Researcher: The target is a sensor histidine kinase from Streptococcus: TEIYYINPSLLIRAIQNILTNALEYADKQNPKIKIRVEQEGKELKIGIWNNGSEFPEEVLNNFGKLFYRMDKARSVKEQHYGIGLSFVCRVAKLHKGRVELRNRDEGAEVLITVKCIKS

The starting nanobody, numbered sequentially along its chain, is: QVQLVESGGGLVQPRGSLRLSCAASGFTLIGFLLSWYRQAPGKEREMVSTIDDILDETNYSDSVKGRFTISRDNAKNTVYLHMNSLKPEDTAVYYCNARDDSINPWGQGTQVTVSS

Predicted complex (target, then binder):
């Protein structure tokens, strides 16, 4: 039997980071957040969508790389596009999963996928 | 209060060894990207080594590979840099850094001097 545990405290922290991001960028007058949880075979998928601001194309194209590079202390791009998801990506990677960003329905979605059943 | 404090620097002869320590207070190092940097007089601060506490992955600059080892002890809330086969070129102030999405504290540095 392969030992392959979900770390619940790290996953909860990752979800909290995604929710904080969603609340920050939701429409200021009429904020909406939608959460979906799906299990597809051996994967658990958690999606969090907010209305309002969409991800810039630079963020979609460079997601992940912006948080693992050796950073100059005064990077303006990190401040403008720093969505606070480096921890989320690292938790997903620990669980053999991934993080995806999407713009849809006049909003933005973060989808975290973790492998949870093949232990 | 969030703080990093380096120790273990000093004067050492060439080919000697030193162990640097960096103790964190006011926060836990769990989940952080932990790094050592160094800065020689008149030069820019450069990365020496990193360890990702979540992924347990390490990186080293080419100038220190095979001679330096980064490690951490989460129970002691401390990150280490073991330096072997020291050269005069390793003379610098060594800085500890911890980073996550929220904070990016730096220590004040510890001087390492390798005599020639």
């Amino acid at each position: 039997t392969e030992i392959y545990y979900i770390n619940p405290s790290l996953l909860i922290r990752a979800i909290q980071n995604i929710l904080t991001n969603a609340l920050e960028y939701a429409d200021k007058q009429n904020p909406k957040i939608k959460i979906r949880v799906e299990q597809e075979g051996k994967e658990l998928k958690i999606g969090i969508w907010n209305n309002g601001s969409e991800f810039p194309e630079e963020v979609l194209n460079n997601f992940g790389k912006l948080f693992y590079r050796m950073d100059k202390a005064r990077s303006v791009k990190e401040q403008h596009y720093g969505i606070g998801l480096s921890f989320v990506c690292r938790v997903a990677k620990l669980h053999k999963g991934r993080v995806e960003l999407r713009n849809r329905d006049e909003g933005a979605e973060v989808l975290i996928t973790v492998k949870c059943i093949k232990s | 209060q969030v703080q990093l404090v380096e120790s273990g620097g000093g004067l050492v002869q060439p080919r000697g060894s030193l162990r640097l320590s960096c103790a964190a207070s006011g926060f836990t190092l769990i989940g952080f990207l932990l790094s050592w940097y160094r800065q020689a007089p008149g030069k820019e601060r450069e990365m020496v080594s990193t360890i990702d506490d979540i992924l347990d992955e390490t990186n080293y600059s080419d100038s220190v590979k095979g001679r330096f080892t980064i490690s951490r002890d989460n129970a002691k809330n401390t990150v280490y840099l073991h330096m072997n086969s020291l050269k005069p070129e390793d003379t610098a102030v060594y800085y500890c850094n911890a980073r996550d999405d929220s904070i990016n504290p730096w220590g004040q540095g510890t001087q390492v001097t390798v005599s020639s």

Modeller: Every structure and outcome here is a computed prediction, with no laboratory measurement behind it.

Researcher: What do the binder mutations T58I in CDR2 and R99Q in CDR3 do?

Modeller: The modelled interface deteriorates. In the parent sequence, binder T58 has no stable contact and R99 only grazes target R69. The new design cannot be placed reliably, and such sparse contacts do not explain why.

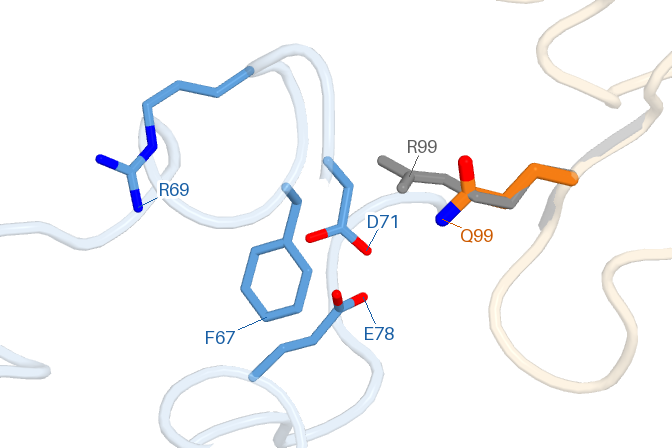
R99Q overlaid on the parent pose near target R69, D71 and E78, with the old side chain gray, the new one orange and target residues blue. Here and below, any dashes link polar atoms that lie close in one sampled model; the description keeps to bonds found in a majority of the models.

Researcher: How about L33E in CDR1, with D52E, L55Q and R99K?

Modeller: This design underperforms in silico and has no dependable pose. In the parent's CDR2, D52 forms a salt bridge with target R90, and L55 rests against target K93 and L94. Glutamate may overshoot the bridge, and glutamine is a more polar neighbour for leucine. Binder L33 and R99 hardly engage the target, but any of the four mutations could contribute.

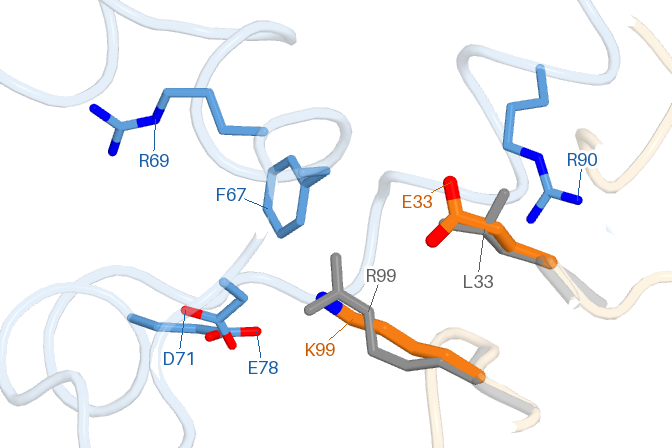
R99K and L33E overlaid on the parent pose near target R69 and R90.

Researcher: And I54L in CDR2 with D101R in CDR3?

Modeller: The modelled interface deteriorates sharply, leaving no clear pose. Binder I54 lies against target F87, R90 and L94, while D101 sits by target G84 and S86 and hydrogen bonds to the backbone of S86 and F87. A small carboxylate suits backbone NH groups, so a long, positive arginine is the likelier problem, though the two mutations are not separated.

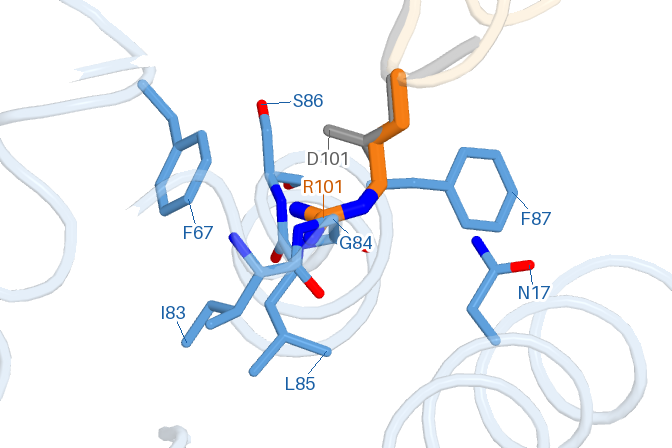
D101R overlaid on the parent pose near target G84, S86 and F87.

Researcher: What happens with D53K and D101N?

Modeller: The design underperforms by a wide margin in silico and finds no settled position. Binder D53 only brushes target R90, but lysine would bring like charge near it. Asparagine keeps the size of binder D101 without its charge, which may weaken those backbone hydrogen bonds.

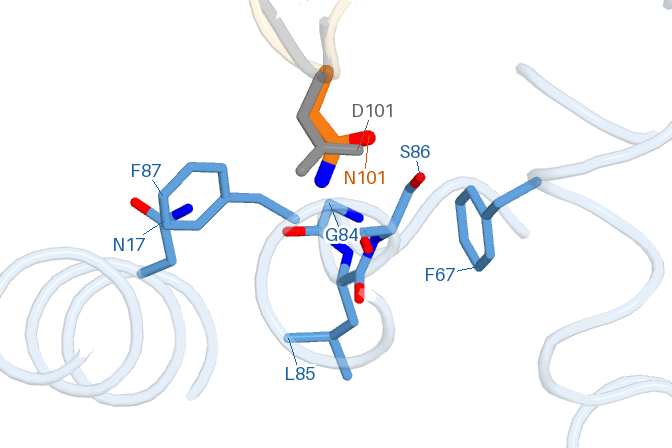
D101N overlaid on the parent pose near target G84, S86 and F87.

Researcher: What about G31R in CDR1 with I54T?

Modeller: There is a large deterioration in the modelled interface, and the pose is uncertain. Binder G31 hydrogen bonds through its backbone to target R90, so arginine would add bulk and positive charge beside a positive residue. Threonine at binder 54 would offer less hydrophobic surface to target F87 and L94.

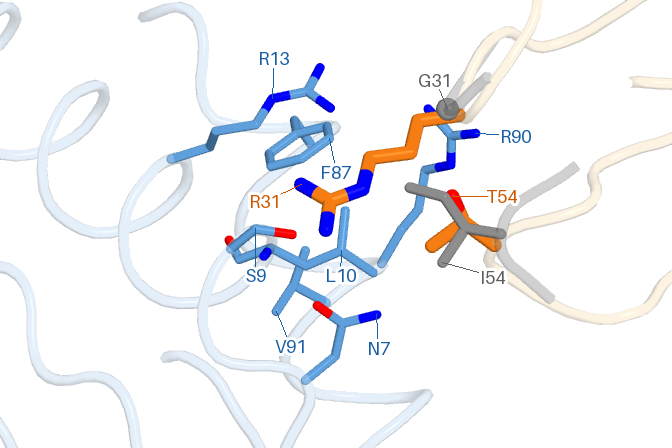
I54T and G31R overlaid on the parent pose near target R13, F87 and R90.

Researcher: How do I30L and D52E fare?

Modeller: They badly underperform in silico, with no trustworthy pose. Binder I30, in CDR1, makes only glancing contact with target R13. D52E keeps the charge but adds a carbon, so the salt bridge to target R90 may depend on reach, although I30L could also be responsible.

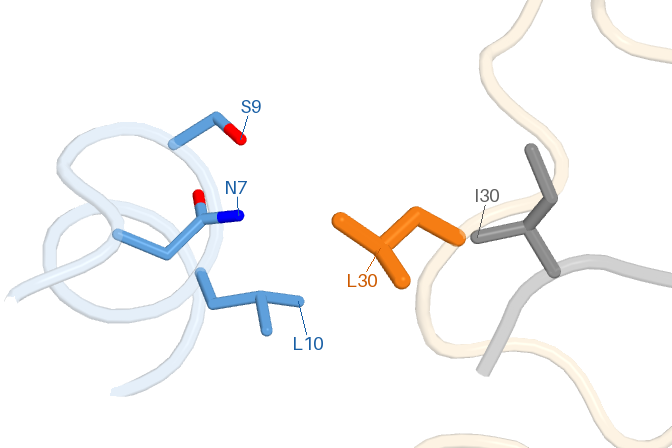
I30L near target N7, S9 and L10.

Researcher: Suppose I54L is paired with D101F?

Modeller: The modelled interface deteriorates greatly, and the binder has no reliable placement. Leucine keeps binder 54 hydrophobic. A phenyl ring at 101, however, cannot accept the aspartate's hydrogen bonds from target S86 and F87, and may crowd them.

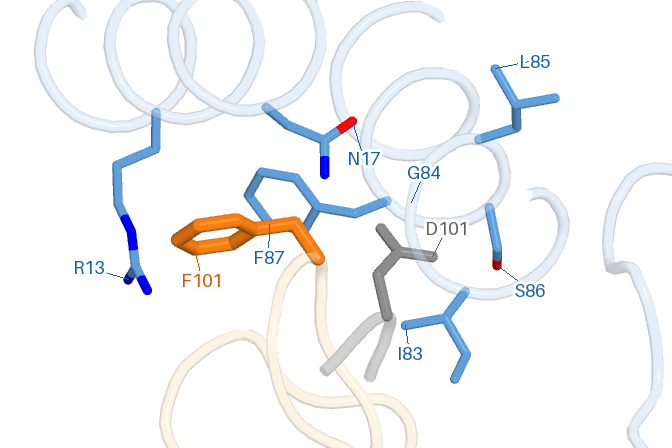
D101F near target G84, S86 and F87.

Researcher: And G31E with D52N?

Modeller: In silico, this design underperforms severely and yields no convincing pose. Both binder positions contact target R90 in the parent. Asparagine at 52 cannot form the salt bridge, and a new acid at 31 apparently does not make up for it, or brings its own problem.

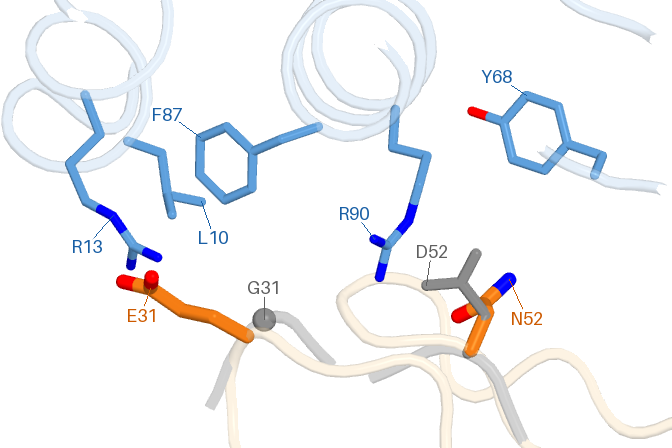
G31E and D52N overlaid on the parent pose near target R13, F87 and R90.

Researcher: What do R99Q and S102R do together in CDR3?

Modeller: The modelled interface improves, and this becomes the parent sequence. Where binder R99 only grazed target R69, Q99 rests on target I83 and hydrogen bonds to S86. Binder S102 had no stable contact, and R102 lands near target R13, a seemingly unfavourable pairing.

The pose also shifts. Binder D101 leaves target G84 and S86 and now forms a salt bridge with R13 and a hydrogen bond with N17. Binder D100 also bridges to target R13, I54 reaches target L10, and D52 presses closer to target R90. The rearrangement may explain the gain, but neither mutation can take sole credit.

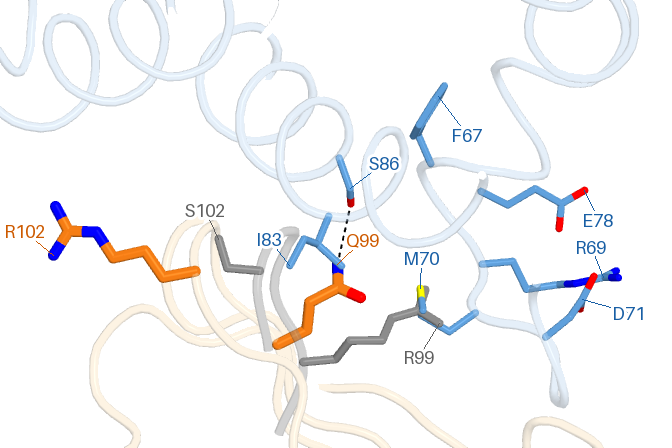
R99Q and S102R with target R69, I83 and S86.

Researcher: From there, what about L33F and D52F?

Modeller: The modelled interface deteriorates heavily, with no secure pose. Binder L33 only skims target R90, whereas D52 lies against it and pairs with its charge. Aromatic rings can stack on arginine, but here they probably crowd it and fail to replace the salt bridge.

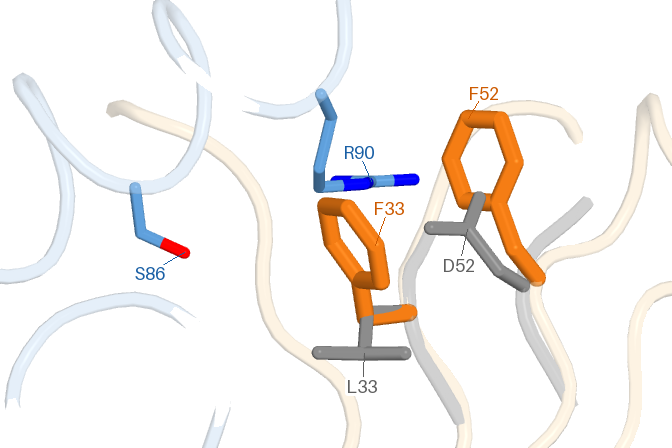
L33F and D52F overlaid on the parent pose near target S86 and R90.

Researcher: And D52L with D101S?

Modeller: The design falls far below its parent in silico and cannot be positioned with confidence. It removes the acids facing target R90 and R13. Leucine cannot pair with a charge, and serine is neutral and perhaps too short to keep the contacts of binder D101 with target N17 and F87.

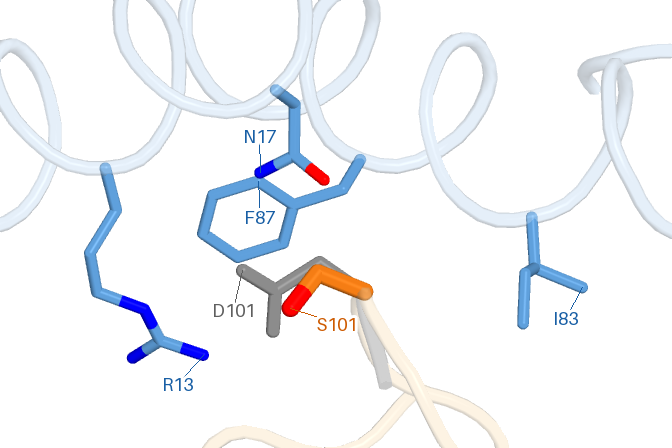
D101S overlaid on the parent pose near target R13, N17 and F87.

Researcher: How does D52Q with I54V turn out?

Modeller: Again the modelled interface deteriorates steeply, and no pose is dependable. Glutamine gives up the charge that binder D52 presents to target R90. Valine is a carbon smaller than isoleucine and may not span the patch of target L10, F87, R90 and L94.

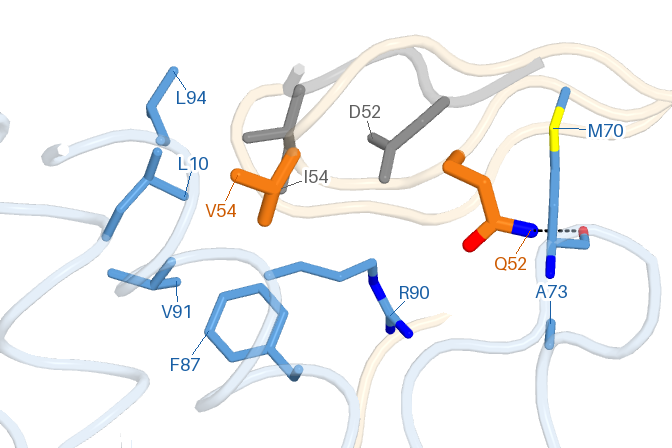
I54V and D52Q with target L10, F87, R90 and L94.

Researcher: What about L29F in CDR1 with I54L?

Modeller: This design outperforms its parent in silico, and both mutations are carried forward. Binder 29 has no lasting target contact before or after. Binder L54 keeps target L10, R90 and L94 but loses F87. Binder D52 sits less snugly on target R90, and Q99 loses its hydrogen bond to target S86.

The contacts do not explain the gain. Still, leucine is evidently tolerated at binder 54 here, which suggests that the D101 mutations drove the earlier losses involving I54L.

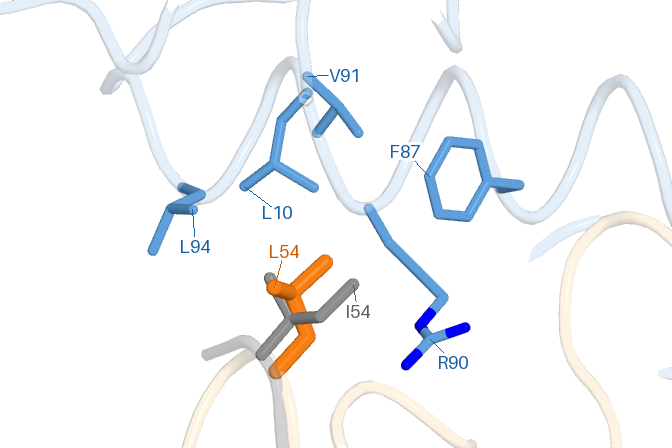
I54L with target L10, F87, R90 and L94.

Researcher: And L55M in CDR2 with N104V in CDR3?

Modeller: The modelled interface deteriorates drastically, and the pose becomes unclear. In the parent, binder L55 lies against target R90, K93 and L94, and N104 against target I83. Both replacements are hydrophobic and look reasonable for those neighbours, so the contacts give no clear cause, though shape may matter.

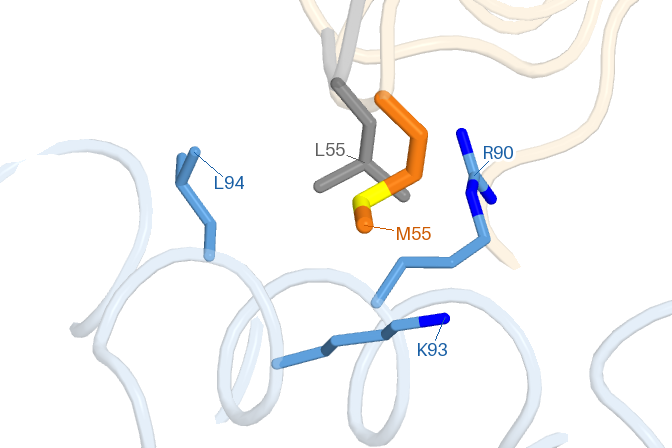
L55M with target R90, K93 and L94.

Researcher: What comes of G31N, L54I, T58I and N104D?

Modeller: The modelled interface improves, giving a new parent sequence. Binder N31 keeps the backbone hydrogen bond to target R90, and neighbouring F32 adds another. The restored I54 regains target F87, while binder L55 slips off target R90. Binder D104 rests on target I83 as asparagine did, and 58 still makes no stable contact.

The extra hydrogen bond and fuller packing plausibly help, but the four mutations share the result. T58I and R99Q, which underperformed as a pair at the start, are now both present, so context seems to matter.

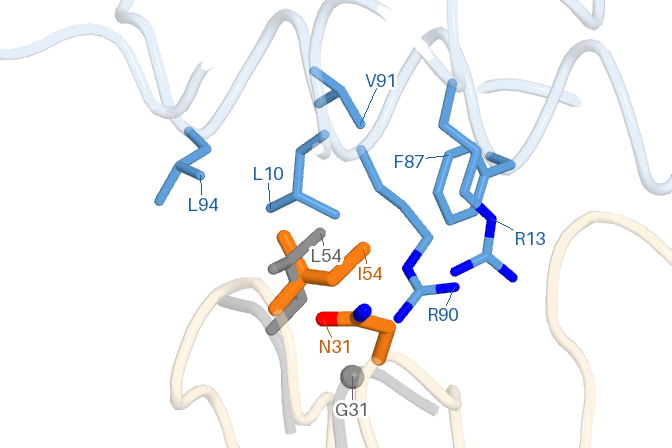
L54I and G31N with target L10, F87, R90 and L94.

Researcher: How about F32S with L55N?

Modeller: The design underperforms in silico. Binder S32 keeps the hydrogen bond to target R90, which needs only the backbone. Binder N55 still touches target L94 and hydrogen bonds to the R90 backbone, but loses the contact leucine had with K93. Binder D52 packs closer to target R90, while framework residue M47 leaves target M70. The new polar contact may not repay the lost hydrophobic ones, or CDR1 may miss the phenyl ring.

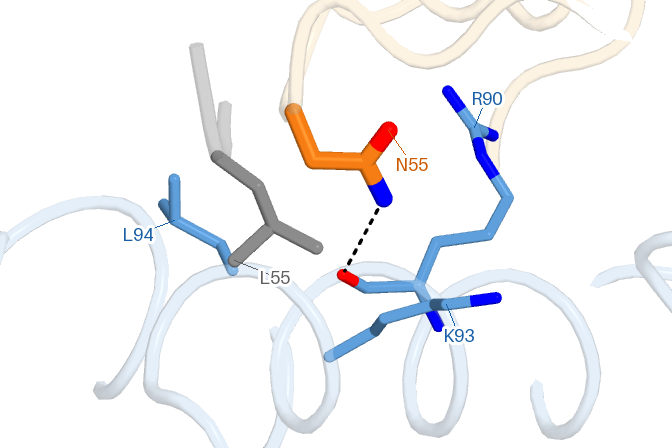
L55N with target R90, K93 and L94.

Researcher: And D52E with E57M, both in CDR2?

Modeller: A large deterioration of the modelled interface follows, without a reliable pose. The parent has salt bridges from binder D52 to target R90 and from binder E57 to target K93. These mutations lengthen the first acid and remove the second, so both bridges are probably compromised.

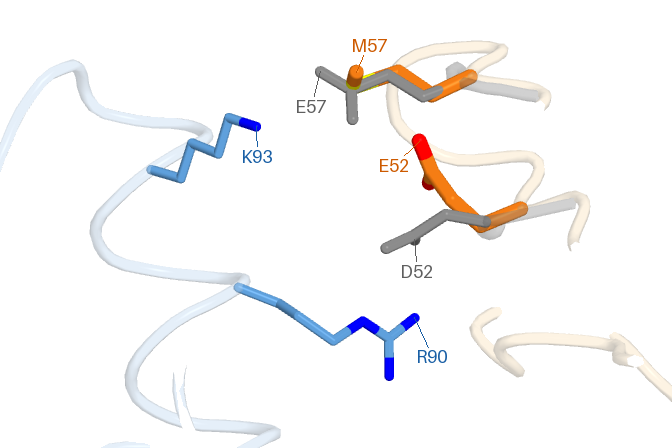
D52E and E57M overlaid on the parent pose near target R90 and K93.

Researcher: What do I54V and E57Q do?

Modeller: They underperform greatly in silico. Binder Q57 loses the salt bridge to target K93 and finds no other steady partner. Binder V54 keeps target F87 and R90 and picks up V91, but loses L10 and L94.

Elsewhere, binder F32 loses its hydrogen bond to target R90, and Q99 and D101 stop packing against target I83 and R13, respectively. New contacts, including binder N31 with target F87, do not appear to compensate. The lost charge and the shorter reach could both matter.

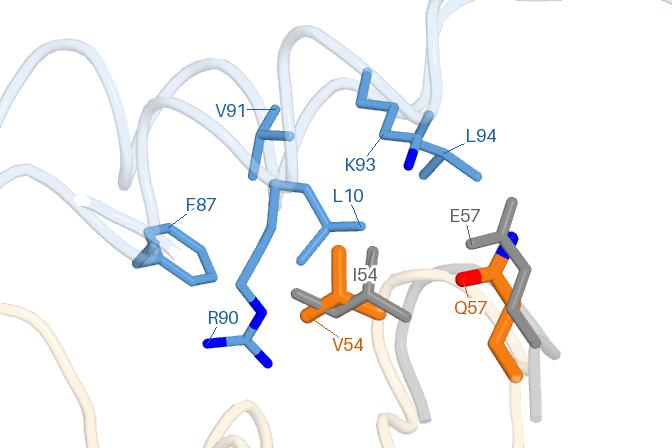
I54V and E57Q with target L10, F87, V91, K93 and L94.

Researcher: And L33Y with D101H?

Modeller: The modelled interface deteriorates substantially. Binder Y33 leans on target R90, which leucine only skimmed, but the backbone hydrogen bonds from binder N31 and F32 to that arginine disappear, perhaps displaced by the ring. Binder H101 touches target F87 and makes a backbone hydrogen bond with N17, yet loses the salt bridge to R13. Binder M47 also leaves target M70.

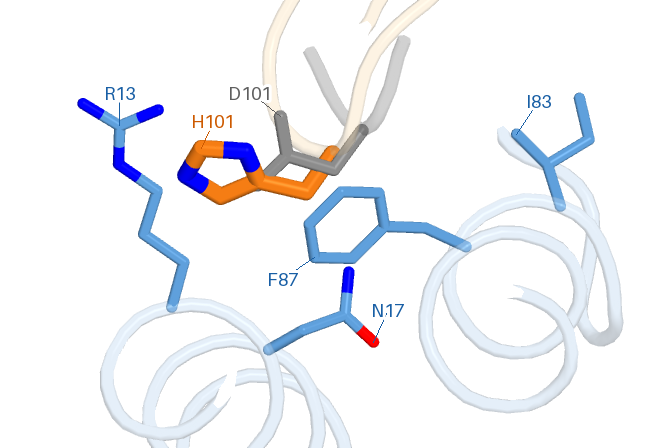
D101H with target R13, N17 and F87.

Researcher: Which design is best overall?

Modeller: The one carrying L29F, G31N, T58I, R99Q, S102R and N104D, with isoleucine restored at 54. It far outperforms the starting nanobody in silico, and its interface is predicted with confidence. Its sequence is: QVQLVESGGGLVQPRGSLRLSCAASGFTFINFLLSWYRQAPGKEREMVSTIDDILDEINYSDSVKGRFTISRDNAKNTVYLHMNSLKPEDTAVYYCNAQDDRIDPWGQGTQVTVSS

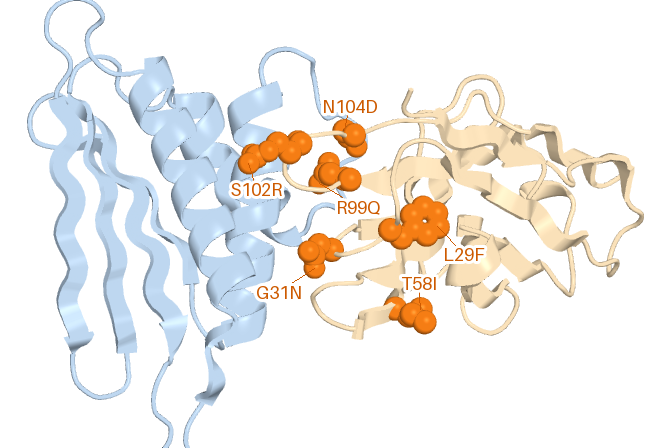
The final complex, with the target pale blue, the binder pale orange and side chains that differ from the start as orange spheres.

Researcher: What does this target want from a binder?

Modeller: The predictions favour acids facing the positive residues on its helices: binder D52 for target R90, E57 for target K93, and D100 and D101 for target R13. Every design that replaces D52, E57 or D101 underperforms, even with glutamate at 52, though always alongside other mutations. Target R90 also takes backbone hydrogen bonds from binder 31 and 32.

They also favour isoleucine or leucine at binder 54, against target L10 and L94, and leucine at 55, against target K93 and L94. Around this core, binder Q99 and D104 rest on target I83, while M47, T50 and N97 meet the target loop at M70 and R69.

The changes to avoid, on these predictions, are neutralising those acids, lengthening D52, shrinking 54, making 55 polar, and crowding target R90 with aromatic rings or positive charge.